The binder covers a patch near the C-terminal end of a YunC family protein from Desulfonatronospira sp., formed by two helical stretches and the loop between them. The target sequence may be just one domain of that protein, and the binder is a nanobody. Every structure and every effect on binding described here is computed, not measured.

Target: MEECGQVIIDGKTYRYVDFPTPRTKLLVIRGGKGILGCGYFNMSVAEKIDEALAIVRGVQSVEDMLEAEVRKVSPAARELGVTPGMTGRQAMQLMA

Starting nanobody: EVQLVESGGGLVQAGGSLRLSCVASGIGANLDKTAWYRQPPGNERDWVATIVGDIIIYADSVKGRFTVSRDNAKNTLYLQMNSLEPEDTATYYCWDFKRKIWGQGTLVTVSS

Co-folded model of the target and the binder:
């Protein structure tokens, strides 16, 4: 079961989950301070638990997530400097 | 209470350069997690660049033309704007991510 793995971003290693669903994938990369998630992630939940979450959409792989544009950013991720319009790779730098 | 004050705005011809400053003042003020935004006339504020520690990130629209720097001794963030175009006309703001405060803005007008 290779639904979990590691990816190197700017010389640092991060854990990720790539879990297929019947229609798409559940994708997330874990940083030290927050997470980069696919469109399944709920921003209202992240806000309630003070989670640093950045959401990218239209992604089918971890590589897609790193190149995709961040669309939504939780308040905690905003405090780290994460901003809509960044790439997922750039967001991961700030959430490292 | 922390305050951010932008300066250096003005009228400049297309192709020209301008340097903006953002000075942070007040107890506990710093520029460790800050950004530049701009608001073109009649539009919403657009992200320009972010600096967090040593990490500097630029919006695609300004990469290669704008440079952010910070002088910690003066508690000042700079935005060096080169190769200015009319589309860069906006009020420029600095933003403190942690304290969630804006400066008052400084107007940049780029003429043809």
């Amino acid at each position: 079961m290779e639904e979990c793995g590691q990816v190197i971003i700017d010389g640092k290693t991060y854990r990720y989950v790539d879990f297929p669903t019947p229609r798409t994938k559940l994708l997330v990369i874990r940083g030290g301070k927050g997470i980069l998630g696919c469109g399944y992630f709920n921003m209202s939940v992240a806000e309630k638990i003070d989670e640093a979450l950045a959401i990218v959409r239209g992604v089918q792989s971890v590589e897609d997530m790193l190149e995709a544009e961040v669309r939504k950013v939780s308040p905690a991720a905003r405090e780290l400097g994460v901003t809509p319009g960044m790439t997922g790779r750039q967001a991961m730098q700030l959430m490292a | 209470e922390v305050q951010l004050v932008e300066s250096g705005g003005g009228l400049v011809q297309a192709g020209g350069s301008l340097r903006l400053s953002c000075v942070a003042s007040g107890i506990g003020a710093n520029l460790d997690k800050t950004a530049w935004y701009r608001q073109p006339p009649g539009n919403e504020r657009d992200w320009v660049a972010t600096i967090v520690g040593d990490i500097i990130i630029y919006a695609d629209s300004v990469k290669g033309r704008f440079t952010v720097s910070r002088d910690n001794a003066k508690n000042t963030l700079y935005l060096q704007m080169n190769s200015l175009e009319p589309e860069d006309t906006a009020t420029y703001y600095c933003w403190d991510f942690k304290r969630k405060i804006w400066g008052q803005g400084t107007l940049v007008t780029v003429s043809s």

Residues are numbered sequentially along each chain, not by an antibody scheme. At the start, the nanobody's CDR2 lies against the target's Met86, Gln90, Gln93 and Leu94. Framework Trp47 rests on the target's loop, and CDR3 reaches target Glu79 and Gly81. Each step mutates the nanobody and is compared with the baseline, the best design so far.

## Step 1: Position 59

Problem: What happens when Ala59, in CDR2, is changed to Lys?

Solution: Predicted affinity rises, and Lys59 joins the baseline. Neither side chain keeps a steady contact with the target, so the effect is probably indirect. Elsewhere, the nanobody's Lys33 gains a hydrogen bond to the backbone of target Glu79, and the backbone of its Tyr58 gains one to target Gln90. Its Lys100 stops nestling against Glu79.

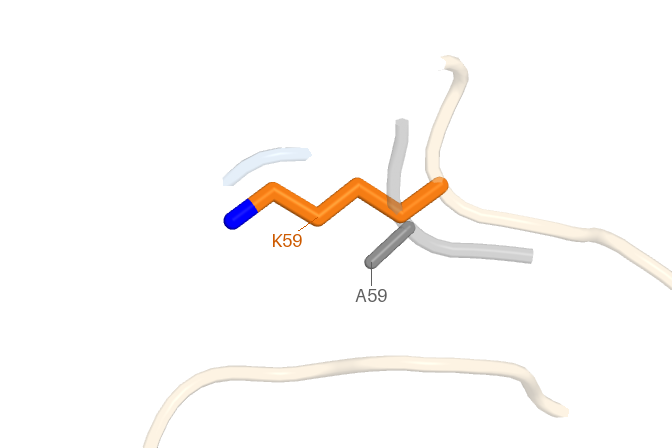
Ala59 to Lys, with the old side chain gray and the new one orange; target residues are blue in close-ups, but none is near enough to appear here. Throughout, dashed lines are the polar contacts of just the one model drawn; the description keeps to bonds found in a majority of the models.

## Step 2: Position 55

Problem: How does the design respond to Ile55 to Lys, also in CDR2?

Solution: The mutation is expected to reduce affinity. In the baseline, Ile55 rests against target Leu94. Lys55 instead lies along target Gln93 and hydrogen-bonds to its backbone. The new polar bond apparently does not repay the loss of a hydrophobic contact.

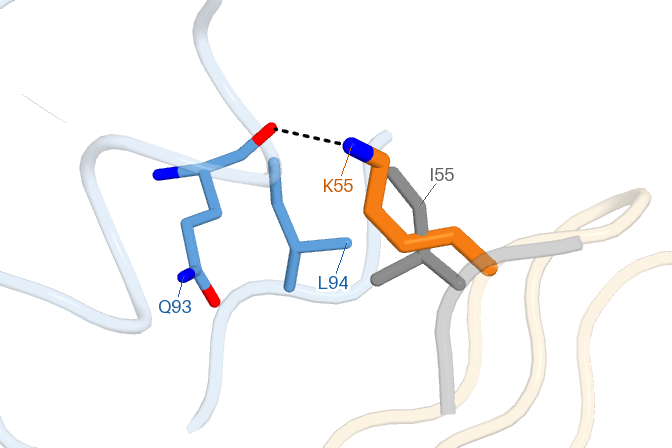
Ile55 to Lys, with target Gln93 and Leu94.

## Step 3: Position 57

Problem: What does Ile57 to Met do in CDR2?

Solution: By the model, this variant is less likely to bind. Ile57 sits against target Met86, Gln90 and Leu94, and Met57 keeps these while adding Gln93. The contacts do not explain the decline, though a flexible methionine may cost more to hold still than a branched side chain.

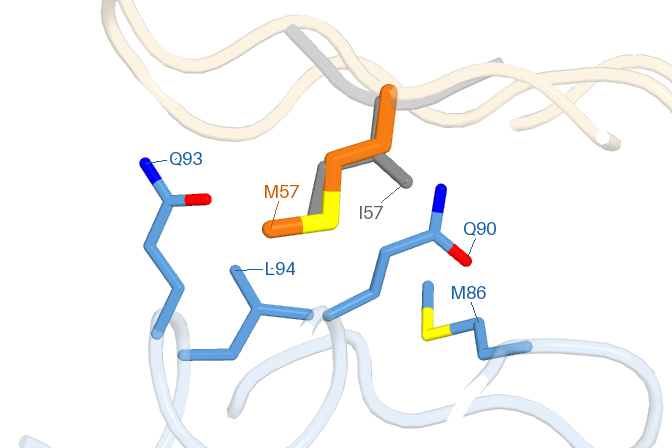
Ile57 to Met, with target Met86, Gln90, Gln93 and Leu94.

## Step 4: Position 55

Problem: What follows from Ile55 to Asp?

Solution: Predicted affinity falls sharply. Asp55 hydrogen-bonds to target Gln93 but gives up the isoleucine's contact with Leu94. A short, charged side chain cannot cover a leucine well and is costly to take out of water, which may be why it fares worse than lysine.

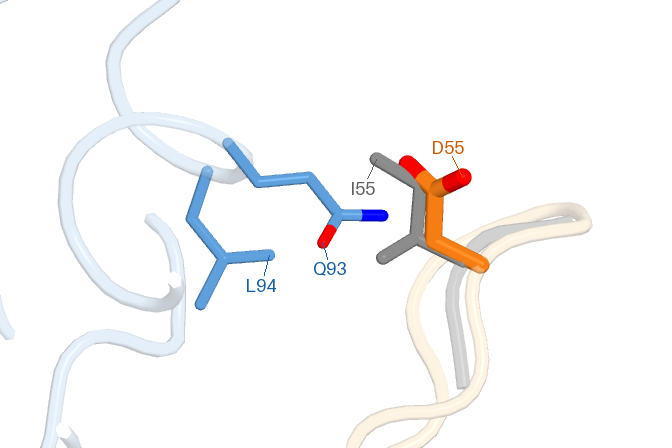
Ile55 to Asp, with target Gln93 and Leu94.

## Step 5: Positions 52 and 55

Problem: What is the joint effect of Val52 to Leu and Ile55 to Ser, both in CDR2?

Solution: The pair is expected to reduce affinity greatly. Val52 and Ile55 both lean on target Leu94, whereas the variant has no reliable placement on the target. One residue grows while the other becomes small and polar, and this step cannot separate their effects.

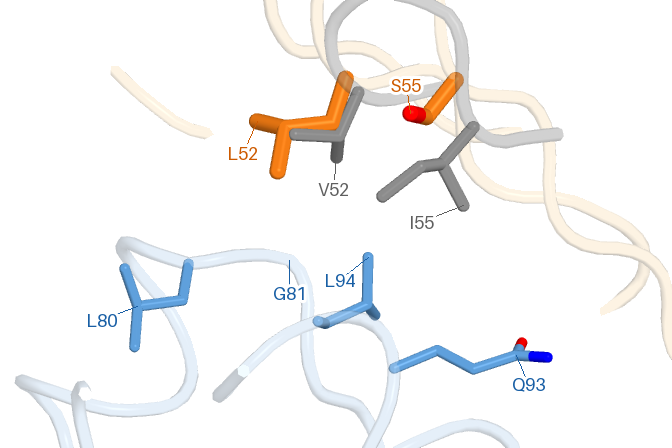
Val52 to Leu and Ile55 to Ser, with target Leu80, Gly81, Gln93 and Leu94.

## Step 6: Positions 52 and 58

Problem: How do Val52 to Gln and Tyr58 to Glu affect CDR2?

Solution: The model finds binding far less likely. In the baseline, Val52 touches target Leu94 and the backbone of Tyr58 bonds to target Gln90. The variant's position is too uncertain to assign contacts. A longer, polar residue beside Leu94 could be responsible, but so could the new negative charge.

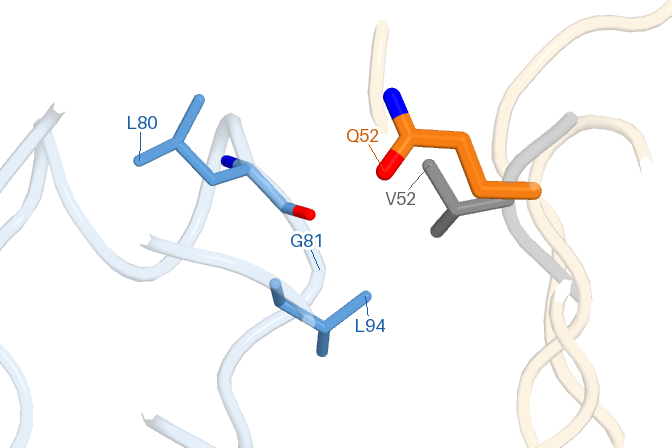
Val52 to Gln, with the variant laid onto the earlier design's pose beside target Leu80, Gly81 and Leu94.

## Step 7: Position 52

Problem: Val52 to Ile adds a single carbon, so what changes?

Solution: Predicted affinity drops. Where valine sits snugly against target Leu94, isoleucine only grazes Leu80, Gly81 and Leu94. The nanobody's Thr50 and Ile57 also lose contact with target Met86. This suggests that the extra bulk nudges CDR2 out of place.

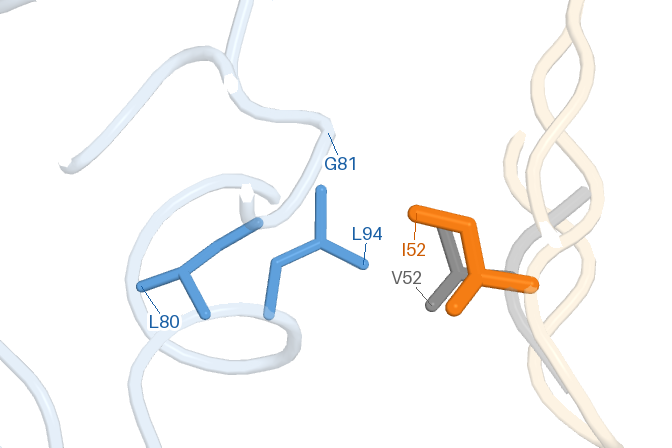
Val52 to Ile, with target Leu80, Gly81 and Leu94.

## Step 8: Positions 55 and 57

Problem: What comes of combining Ile55 to Ser with Ile57 to Val?

Solution: A large loss of affinity is expected. Ser55 merely brushes target Leu94. Val57 keeps Gln90 but no longer reaches Met86 or Leu94, and the nanobody's Thr50 also parts from Met86. Together, the smaller side chains seem to leave the hydrophobic patch poorly covered.

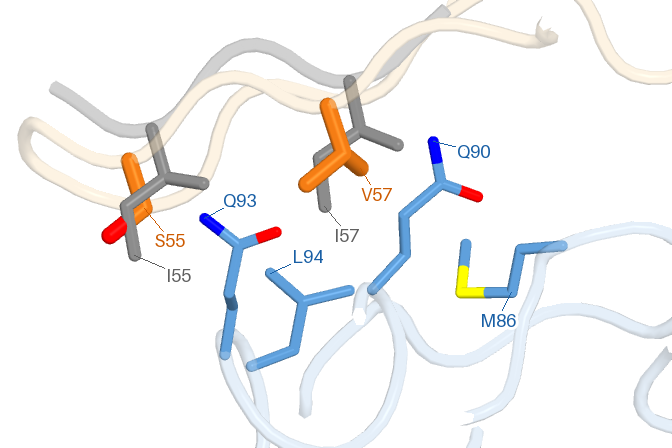
Ile55 to Ser and Ile57 to Val, with target Met86, Gln90, Gln93 and Leu94.

## Step 9: Position 52

Problem: How does Val52 to Trp fare?

Solution: Binding becomes much less likely, by the model. The valine's contact with target Leu94 gives way to a complex with no dependable arrangement. The large indole ring probably finds no room in a space where isoleucine already fits poorly.

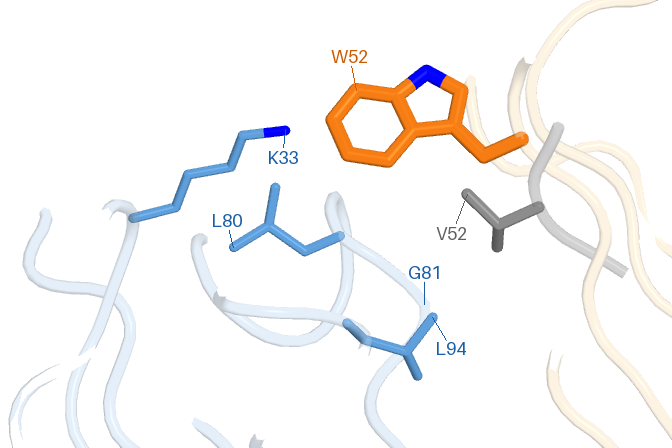
Val52 to Trp, with the target's Lys33, Leu80, Gly81 and Leu94.

## Step 10: Position 52

Problem: What does Val52 to Leu do by itself?

Solution: Predicted affinity falls steeply. With leucine replacing the valine against target Leu94, the nanobody has no convincing placement. This mutation alone could therefore account for step 5. Since both residues are hydrophobic, size and shape are the likely causes.

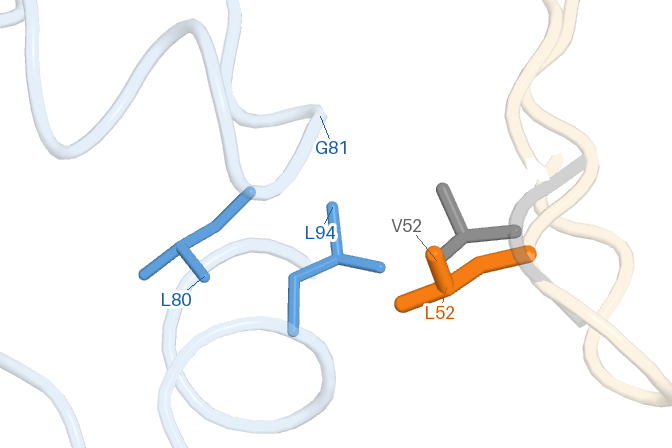
Val52 to Leu, with target Leu80, Gly81 and Leu94.

## Step 11: Position 57

Problem: What is the effect of Ile57 to Leu?

Solution: This mutation is expected to enhance affinity, and Leu57 enters the baseline alongside Lys59. Both isomers contact target Met86, Gln90 and Leu94, so the contacts leave the gain unexplained. Leucine branches farther from the backbone than isoleucine and is less flexible than methionine, which may suit this surface.

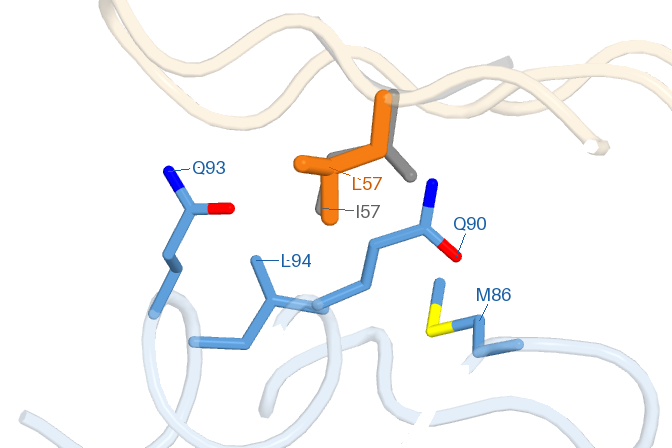
Ile57 to Leu, with target Met86, Gln90, Gln93 and Leu94.

## Step 12: Position 58

Problem: What happens with Tyr58 to Asn?

Solution: Predicted affinity is about the same, and the baseline keeps Tyr58. Both residues hydrogen-bond to target Gln90 through their own backbone. Such a bond needs no particular side chain, which plausibly makes the aromatic ring dispensable.

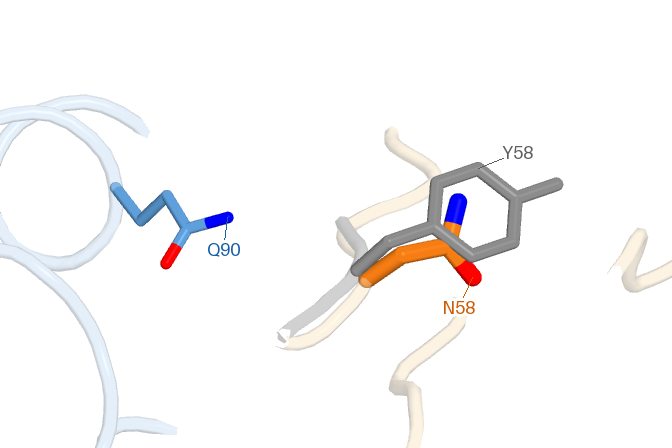
Tyr58 to Asn, with target Gln90.

## Step 13: Position 55

Problem: How does the design take Ile55 to Leu?

Solution: By the model it is about as likely to bind, so the baseline stands. Leu55 keeps the contact with target Leu94 and adds Gln93. The nanobody's framework Tyr37 gains a hydrogen bond to target Thr83, while its Leu57 loses touch with Met86. These changes appear to cancel.

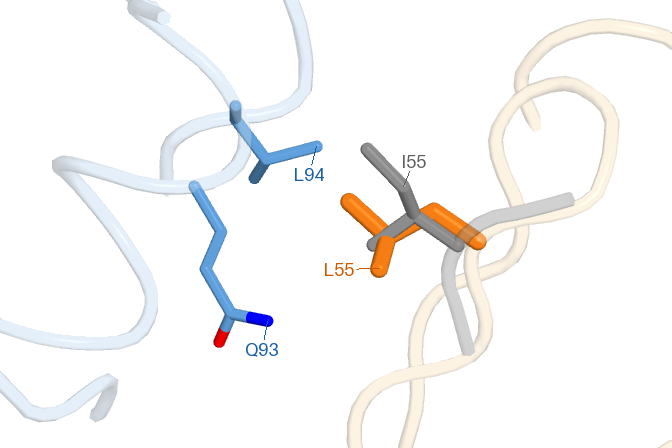
Ile55 to Leu, with target Gln93 and Leu94.

## Step 14: Positions 50 and 55

Problem: What if Thr50 to Ser, in CDR2, accompanies Ile55 to Leu?

Solution: Predicted affinity rises, and both mutations join the baseline. Thr50 rests on target Met86, which Ser50 only skims. As in step 13, Leu55 meets Gln93 and Leu94, Tyr37 bonds to Thr83, and Leu57 leaves Met86. Because Leu55 alone makes little difference, the gain points to Ser50, at least in Leu55's company. Losing a methyl group may ease crowding, though the contacts do not show this.

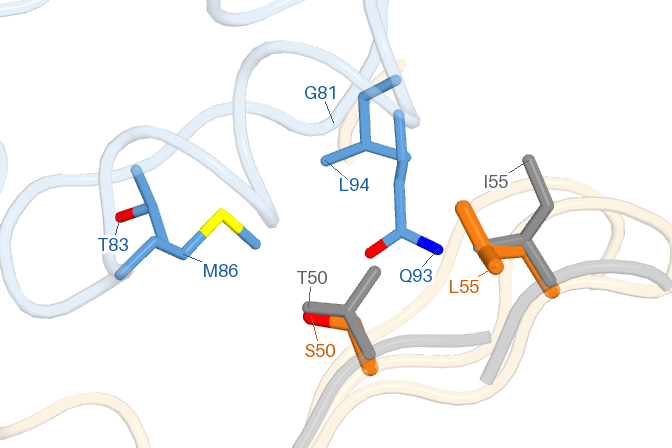
Thr50 to Ser and Ile55 to Leu, with target Gly81, Thr83, Met86, Gln93 and Leu94.

## Step 15: Positions 55 and 57

Problem: What results from Leu55 to Ile together with Leu57 to Ala?

Solution: Affinity is expected to be much lower. In the baseline both leucines cover target Leu94, with Leu55 also on Gln93 and Leu57 on Gln90. The variant cannot be placed with any certainty. Since isoleucine has served at position 55 before, the short Ala57 is the likelier cause, but it is not tested alone.

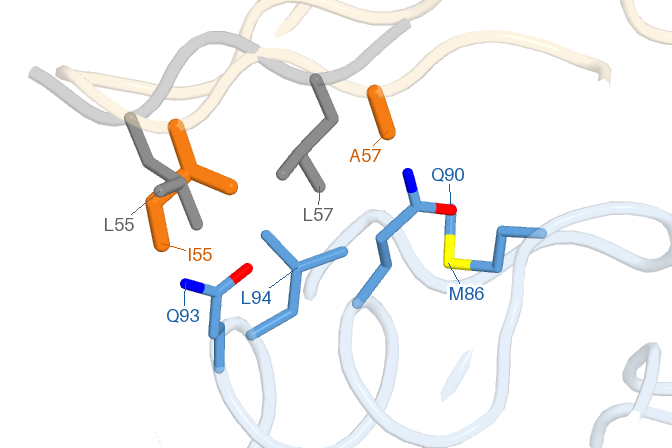
Leu55 to Ile and Leu57 to Ala, with target Met86, Gln90, Gln93 and Leu94.

## Step 16: Positions 50 and 55

Problem: How do Ser50 to Asp and Leu55 to Ala act together?

Solution: The model makes this variant far less likely to bind. Ser50's light touch on target Met86 and Leu55's contacts with Gln93 and Leu94 give way to an uncertain pose. Aspartate brings a charge near the methionine, and alanine offers little surface to Leu94, so either could be the cause.

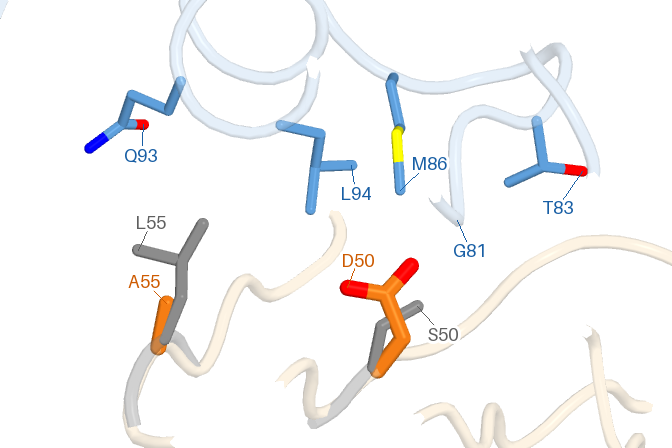
Ser50 to Asp and Leu55 to Ala, with the variant laid onto the earlier design's pose beside target Gly81, Thr83, Met86, Gln93 and Leu94.

## What the target wants

The best design comes from step 14 and carries Ser50, Leu55, Leu57 and Lys59. Its predicted affinity is far above that of the start, and its interface is modelled with confidence.

Final nanobody: EVQLVESGGGLVQAGGSLRLSCVASGIGANLDKTAWYRQPPGNERDWVASIVGDLILYKDSVKGRFTVSRDNAKNTLYLQMNSLEPEDTATYYCWDFKRKIWGQGTLVTVSS

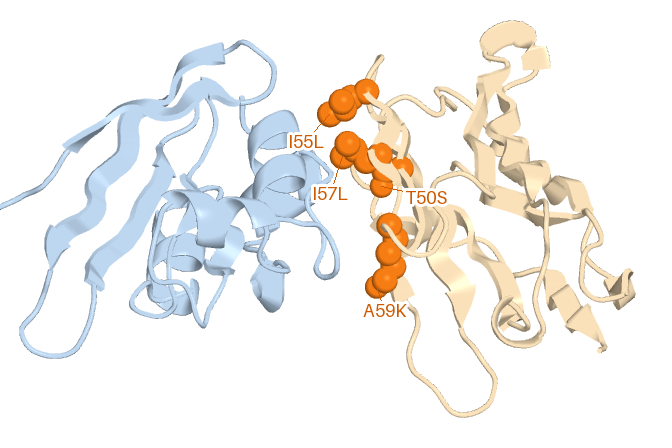
The final complex, with the target pale blue, the nanobody pale orange and the side chains that differ from the start as orange spheres.

The predictions favor a close-fitting hydrophobic cluster around target Leu94, with valine at nanobody position 52, leucine or isoleucine at 55, and leucine at 57. They also favor serine at 50 alongside Leu55, and lysine at 59, apparently for an indirect reason. Position 58 bonds through its backbone and accepts tyrosine or asparagine.

The rest of the modelled interface is never mutated, so its preferences are untested. The nanobody's aromatic Tyr37, Trp47 and Phe97 cover the target's loop from Gly81 to Met86, with Phe97 also reaching Arg78. Its Lys33 bonds to the backbone of target Glu79, and its Lys100 forms a salt bridge with that glutamate's side chain.

The predictions argue against enlarging position 52, putting a charge at 55 or using methionine at 57. Shrinking 55 or 57 also looks unfavorable, though that evidence comes only from paired mutations. Above all, they favor keeping target Leu94 snugly covered over trading that contact for a hydrogen bond to Gln93.